Side-chain substitutions in a minibinder against a DUF1735 domain-containing protein

The target was a DUF1735 domain-containing protein from Bacteroidota, or possibly one domain of it. Its binding site comprised an exposed strand edge and an adjoining, largely hydrophobic surface.

Target sequence: MKIAPPTKRIFKLLLFSILFISCSSDLDFDQVKDLKLEPVIVANLAYFDVAANKFVDNGMEQQIPFDVQNFNVFKDQYFRDNLAKAEFNFELENTINRAFTLNVLFLNDNDQILQSIRLAIPAYSGTSNVIKYPTEVFENQRLDLLKQSTKIGFVVIMAAGPPLNENSVGSLKLRSSATAYMVIQ

Starting sequence of the 69-residue binder: QSLEEQKEKIREMMEKLKQFILENNITSAKFTFVIDNDDEDDLEEIEELIKLFLKLAKELIEEYEKYKQ

Backbone model:
């Protein structure tokens, strides 16, 4: 689906298109039809690449602290009011011989978890595999909760399994993106 | 690509969209734009770009309403 190499970033800004022309020549009258815009905004959300040895400190296994980032776009009322649907896509590649769970948390200003996405990540089995998870769709009540979010947290939990040490190889990689479907009129 | 370069591209895109809408009496438009934030996963830059887009979209709608008068 990527159309262009990363070195041509200007061309990644694809506007498209279409259009659709609705010409209402029957206008009556003082019936004024407002302009309707239906933009679709796509952005990369989070990326991380965590080496296996980051789960080890002084010879002992450790979990890593969860990463919480401010996400204040929903504080803008115009954005909240005109957002009709959101989608999130996640891709994970695990080459560490341990399973993980990734919890993506949507938090409010009081650090209360409003909702979450849970992604199970199987242990590396000798063949590199990028897992593309089903699209997470936010509509209706799920979207309403999303609009209350001001932070996004990423919590990686390592499952039990063969011990890791400072020389352990492999990494856990995440790519993610968000898509906002807007209706502005 | 720097944040300021992306802002200028959004301004150019919105100006072209505005011209097209006004010149052709369009009442509805669907379009996609992709924020080029491939480096640092900097959510603050995404927020700034979205805010700029929303400001320009609001201005476009306001200008459209004046044009119809």

All structures and binding outcomes described here were computed, and none was measured. In the starting model, binder residues T27 to I35 paired through backbone hydrogen bonds with target residues K36, E38, V40 and V42. The binder's second helix covered target residues including L37, P39, I41, V73, Y78 and F79, and the loop preceding that helix lay along target N44 to Y47. Each round modified the baseline, meaning the best design so far.

Round 1 tested L3I in the first helix, where the leucine had no stable contact with the target. The variant's predicted hold was neither firmer nor looser than the baseline's, and it was set aside. The pose shifted, but isoleucine also made no lasting contact, consistent with a position outside the interface.

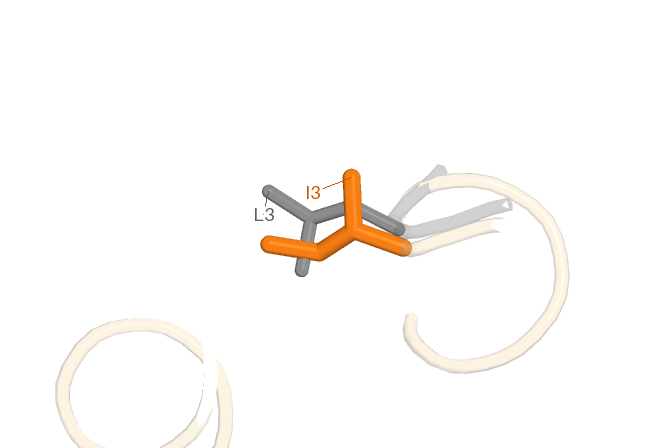
L3I, with the old side chain in gray and the new in orange; target residues, blue in the close-ups, are too distant to appear here. Here and below, any dashes link polar atoms that lie close in one sampled model; the discussion ignores those that don't recur across predictions.

Round 2 introduced D39P in the binder loop, where the aspartate only grazed target R9. The model suggested higher affinity, and D39P entered the baseline. In a shifted pose, the proline rested against target N44 and Y47. Its ring probably supplied a packing surface while restricting the loop's flexibility.

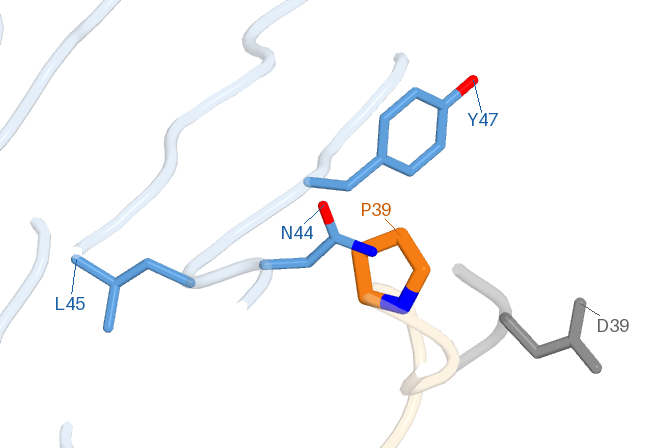
D39P beside target N44, L45 and Y47, with the old binder superimposed on the new pose.

Round 3 combined E40A and D42A in the same loop. Binder E40 lay against target Y47, and D42 brushed target Q69. The pair did essentially nothing to predicted binding and was not kept. A40 lost the tyrosine contact and A42 remained marginal, suggesting that these acidic side chains contributed little overall.

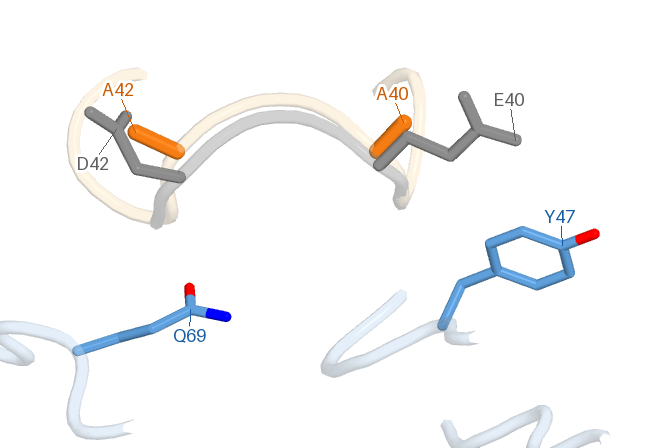
E40A and D42A with target Y47 and Q69.

Round 4 made E47K and Y64N in the second helix, where the original residues touched target N72 and L35, respectively. Calculations indicated that the pair strongly disfavored complex formation, and it was dropped. The pose moved, with K47 contacting target N72 and V73, and N64 retaining target L35 while hydrogen bonding to the backbone of target K33. Either the charge reversal or the loss of the aromatic ring could have been responsible.

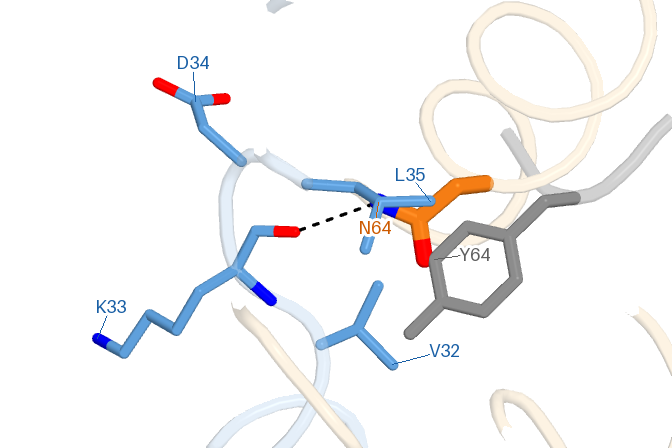
Y64N with target V32, K33, D34 and L35.

Round 5 tested E47L alone, again replacing the glutamate beside target N72. It weakened the modelled association, so the baseline stood. Leucine touched target N72 and V73, and binder E44 gained a hydrogen bond to target N72. These added contacts did not explain the decline, although the position may prefer a side chain able to accept hydrogen bonds.

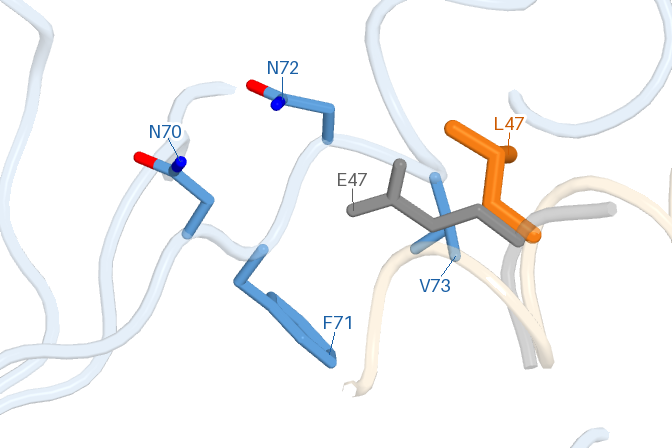
E47L with target N70, F71, N72 and V73.

Round 6 paired E47Q, next to target N72, with F53M, which replaced a helix phenylalanine covering target P39 and I41. The binder's predicted hold was about unchanged, and neither substitution was retained. Glutamine contacted target N72 and V73, and methionine kept the phenylalanine's partners. Unless the two effects cancelled, binder position 47 did not require a negative charge, and a similarly shaped amide sufficed.

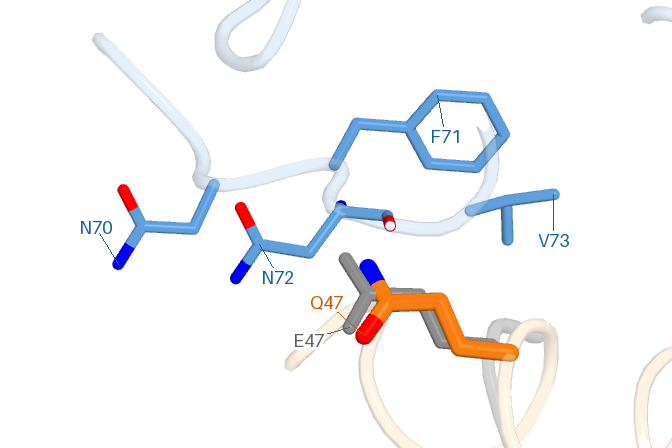
E47Q with target N70, F71, N72 and V73.

Round 7 altered the binder strand with F33M and I35G. Both original side chains lay against target I41, and I35 also met target A43. The variant's computed hold was far looser than the baseline's, and it was discarded. The backbone hydrogen bonds survived in a shifted pose, but both positions lost their packing. Glycine, which lacks a side chain and tends to destabilize strands, was a plausible cause, though it was not tested alone.

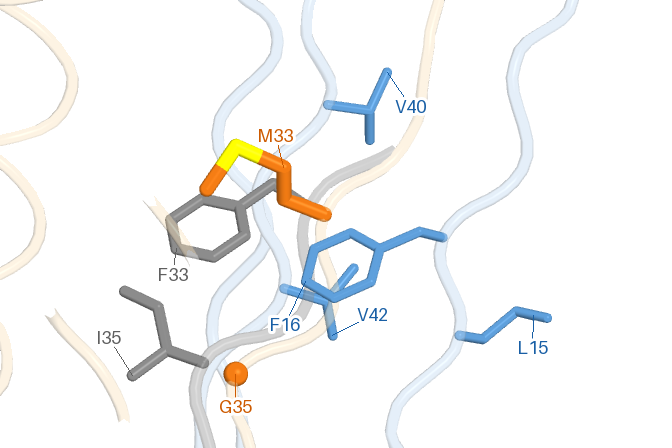
F33M and I35G with target L15, F16, V40 and V42, the old binder overlaid on the new pose.

Round 8 combined F33M, over target I41, with L54M, at a helix position touching target Y78, F79 and M182. The model placed affinity higher than before, and both substitutions joined the baseline. M33 preserved the strand pairing and the contact with target I41, while M54 kept its neighbors and also reached target I184. The longer, flexible methionine may have fitted this hydrophobic patch better, but the gain belonged to the pair. Tolerance of M33 here also pointed toward I35G as the liability in round 7.

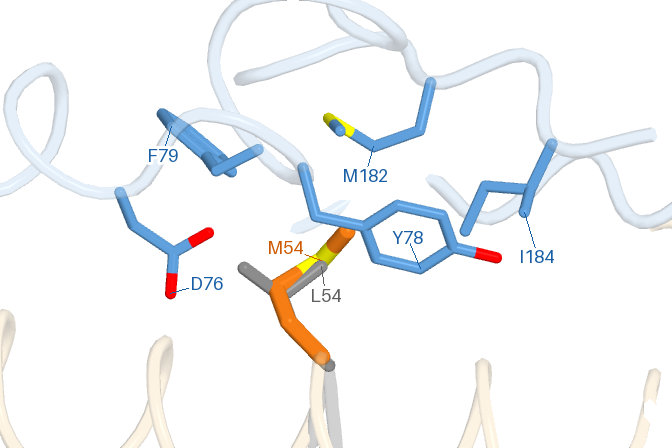
L54M with target D76, Y78, F79, M182 and I184.

Round 9 tested K30L in the binder strand, where lysine lay against target E38. The substitution sharply reduced predicted binding and was rejected. Leucine scarcely reached the glutamate, the pose shifted, and binder P39 lost contact with target N44. Lysine had formed a salt bridge with target E38 in the starting model, so lost charge complementarity was a likely reason.

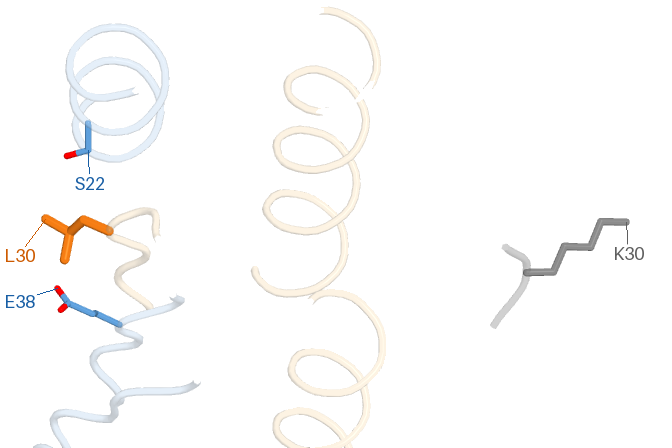
K30L with target S22 and E38, the old binder superimposed on the new pose.

Round 10 introduced I50H in the second helix, where isoleucine sat against target V73 and F79. By calculation, this strongly disfavored the complex, and isoleucine was retained. Histidine met the same residues, but binder M54 lost target I184 and binder L43 lost target Q69. A new salt bridge between binder K68 and target D34 did not compensate. Placing a polar ring against hydrophobic side chains probably carried a desolvation cost.

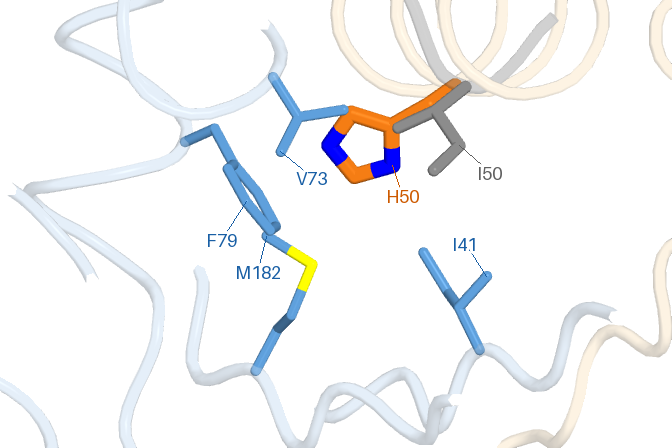
I50H with target I41, V73, F79 and M182.

Round 11 joined S28Y in the strand with K58Y in the second helix. The serine skimmed target L35, K36 and E38, and the lysine contacted target Y78. The pair did not appreciably alter the predicted association and was not adopted. Y28 lay against target K36 and E38, hydrogen bonding to the latter, while Y58 touched target Y78 and I184 and hydrogen bonded to target N82. The extra contacts brought no evident benefit, perhaps because the new hydrogen bonds merely replaced those with water.

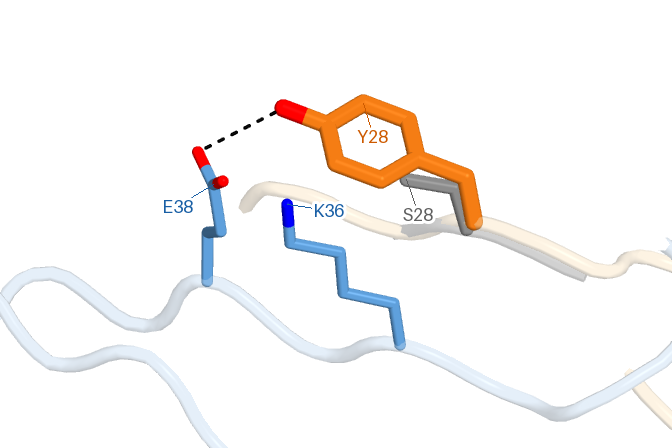
S28Y with target K36 and E38.

Round 12 made I46L and K58D at helix positions facing target A43 and Y78, respectively. The modelled hold was essentially unchanged, and the baseline remained. Each new residue kept the same partner, suggesting that neither the branching at binder position 46 nor the charge at 58 was critical.

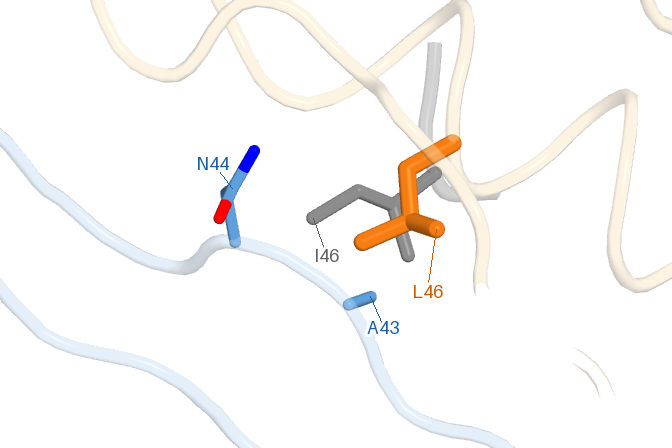
I46L with target A43 and N44.

Round 13 combined E23D, at a first-helix position without persistent target contact, and M33T, where methionine covered target I41 and paired with the backbone of target V40 and V42. The predicted hold was much looser than the baseline's, and the pair was dropped. D23 remained outside the interface and T33 kept the same partners, although binder L60 lost target L37. The contacts offered little explanation, but the shorter, polar threonine may have filled the space beside target I41 poorly.

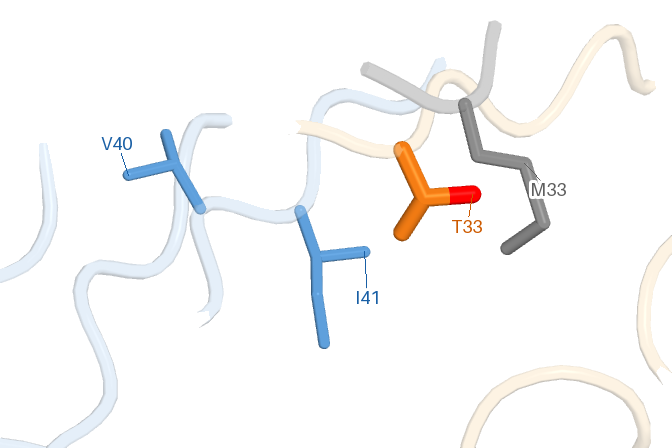
M33T with target V40 and I41.

Round 14 tested K58V and E65K in the second helix. The lysine touched target Y78, and the glutamate sat near the like charge of target D34. The model left affinity about where it was, so neither change was carried forward. V58 still met the tyrosine, and K65 only grazed the aspartate. Removing the apparent repulsion gave no net advantage, possibly because solvent screened these charges.

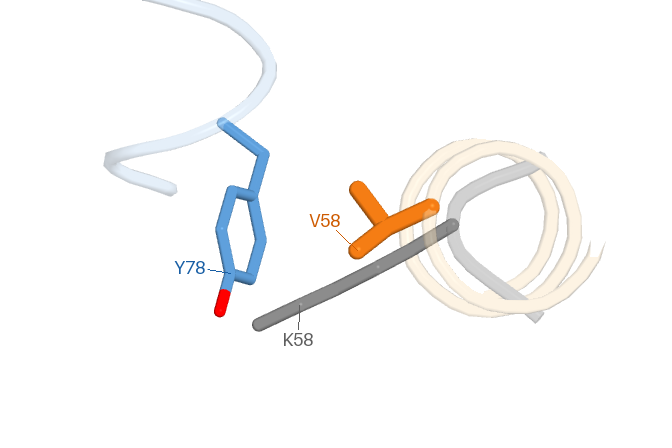
K58V with target Y78.

Round 15 added hydroxyl groups to the second helix through F53Y and A57S. The phenylalanine covered target P39 and I41, and the alanine lightly touched target L37 and I184. Predicted binding was greatly reduced, and the variant was discarded. Y53 kept its packing and hydrogen bonded to the backbone of target V40, while S57 made only marginal contacts. Burying one or both hydroxyls among nonpolar residues probably cost more than that bond returned.

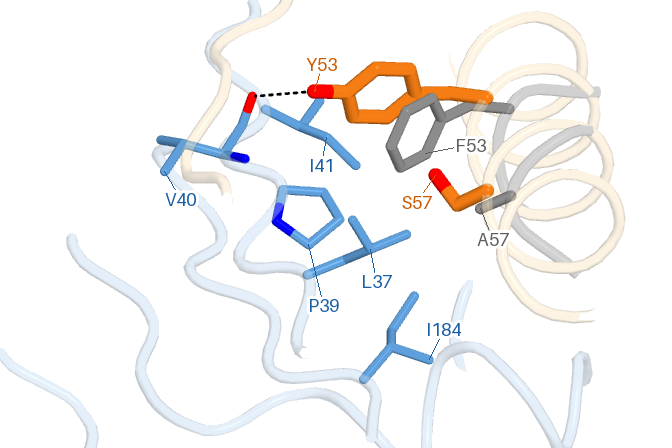
F53Y and A57S with target L37, P39, V40, I41 and I184.

Round 16 paired I46V and K51I in the second helix, where isoleucine rested on target A43 and lysine barely reached target D76. Calculations indicated that the pair favored complex formation, and it entered the baseline. In a shifted pose, V46 only brushed target A43, and I51 settled against target D76. Binder E47 gained a hydrogen bond to the backbone of target V73 and binder I50 reached target I41, while contacts from binder L43 to target Q69 and from binder L60 to target L37 disappeared. The two substitutions may together have seated the helix more favorably.

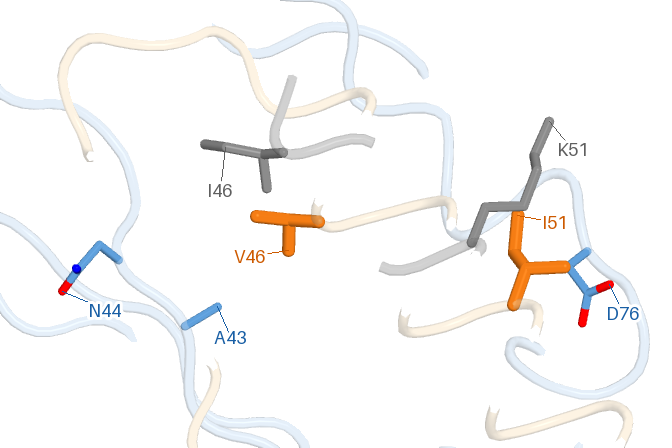
I46V and K51I with target A43, N44 and D76.

The best design overall carried F33M, D39P, I46V, K51I and L54M. It was predicted to bind far better than the starting design, and its interface was modelled with confidence.

Final sequence: QSLEEQKEKIREMMEKLKQFILENNITSAKFTMVIDNDPEDDLEEVEELIILFMKLAKELIEEYEKYKQ

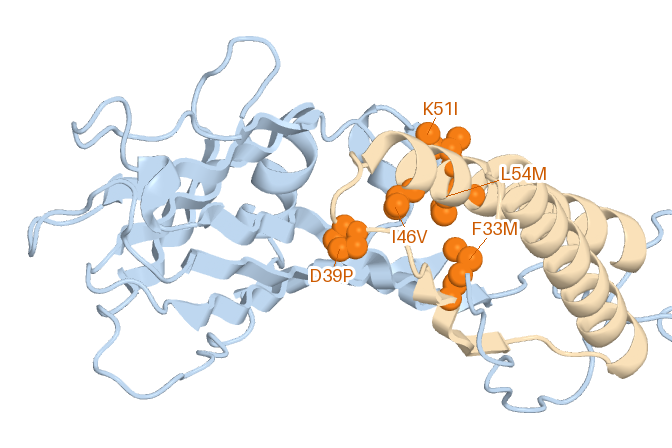
The final complex, with the target in pale blue, the binder in pale orange and the side chains that differ from the start as orange spheres.

Overall, the predictions favored a binder that pairs a strand with target K36 to V42 and covers the adjoining surface with a hydrophobic helix face. On the binder strand, they favored lysine at 30 opposite target E38, methionine or phenylalanine at 33, and isoleucine at 35, followed by a loop proline at 39 against target N44 and Y47. On the binder helix, they favored nonpolar residues at 50, 53 and 54, glutamate or possibly glutamine at 47, and valine at 46 together with isoleucine at 51. Binder position 58 accepted varied chemistry, and extra contacts alone did not ensure a gain. The changes to avoid were leucine at binder position 30 or 47 and histidine at 50. Paired substitutions also argued against small residues at 33 or 35, hydroxyls at 53 and 57, and lysine at 47 combined with asparagine at 64.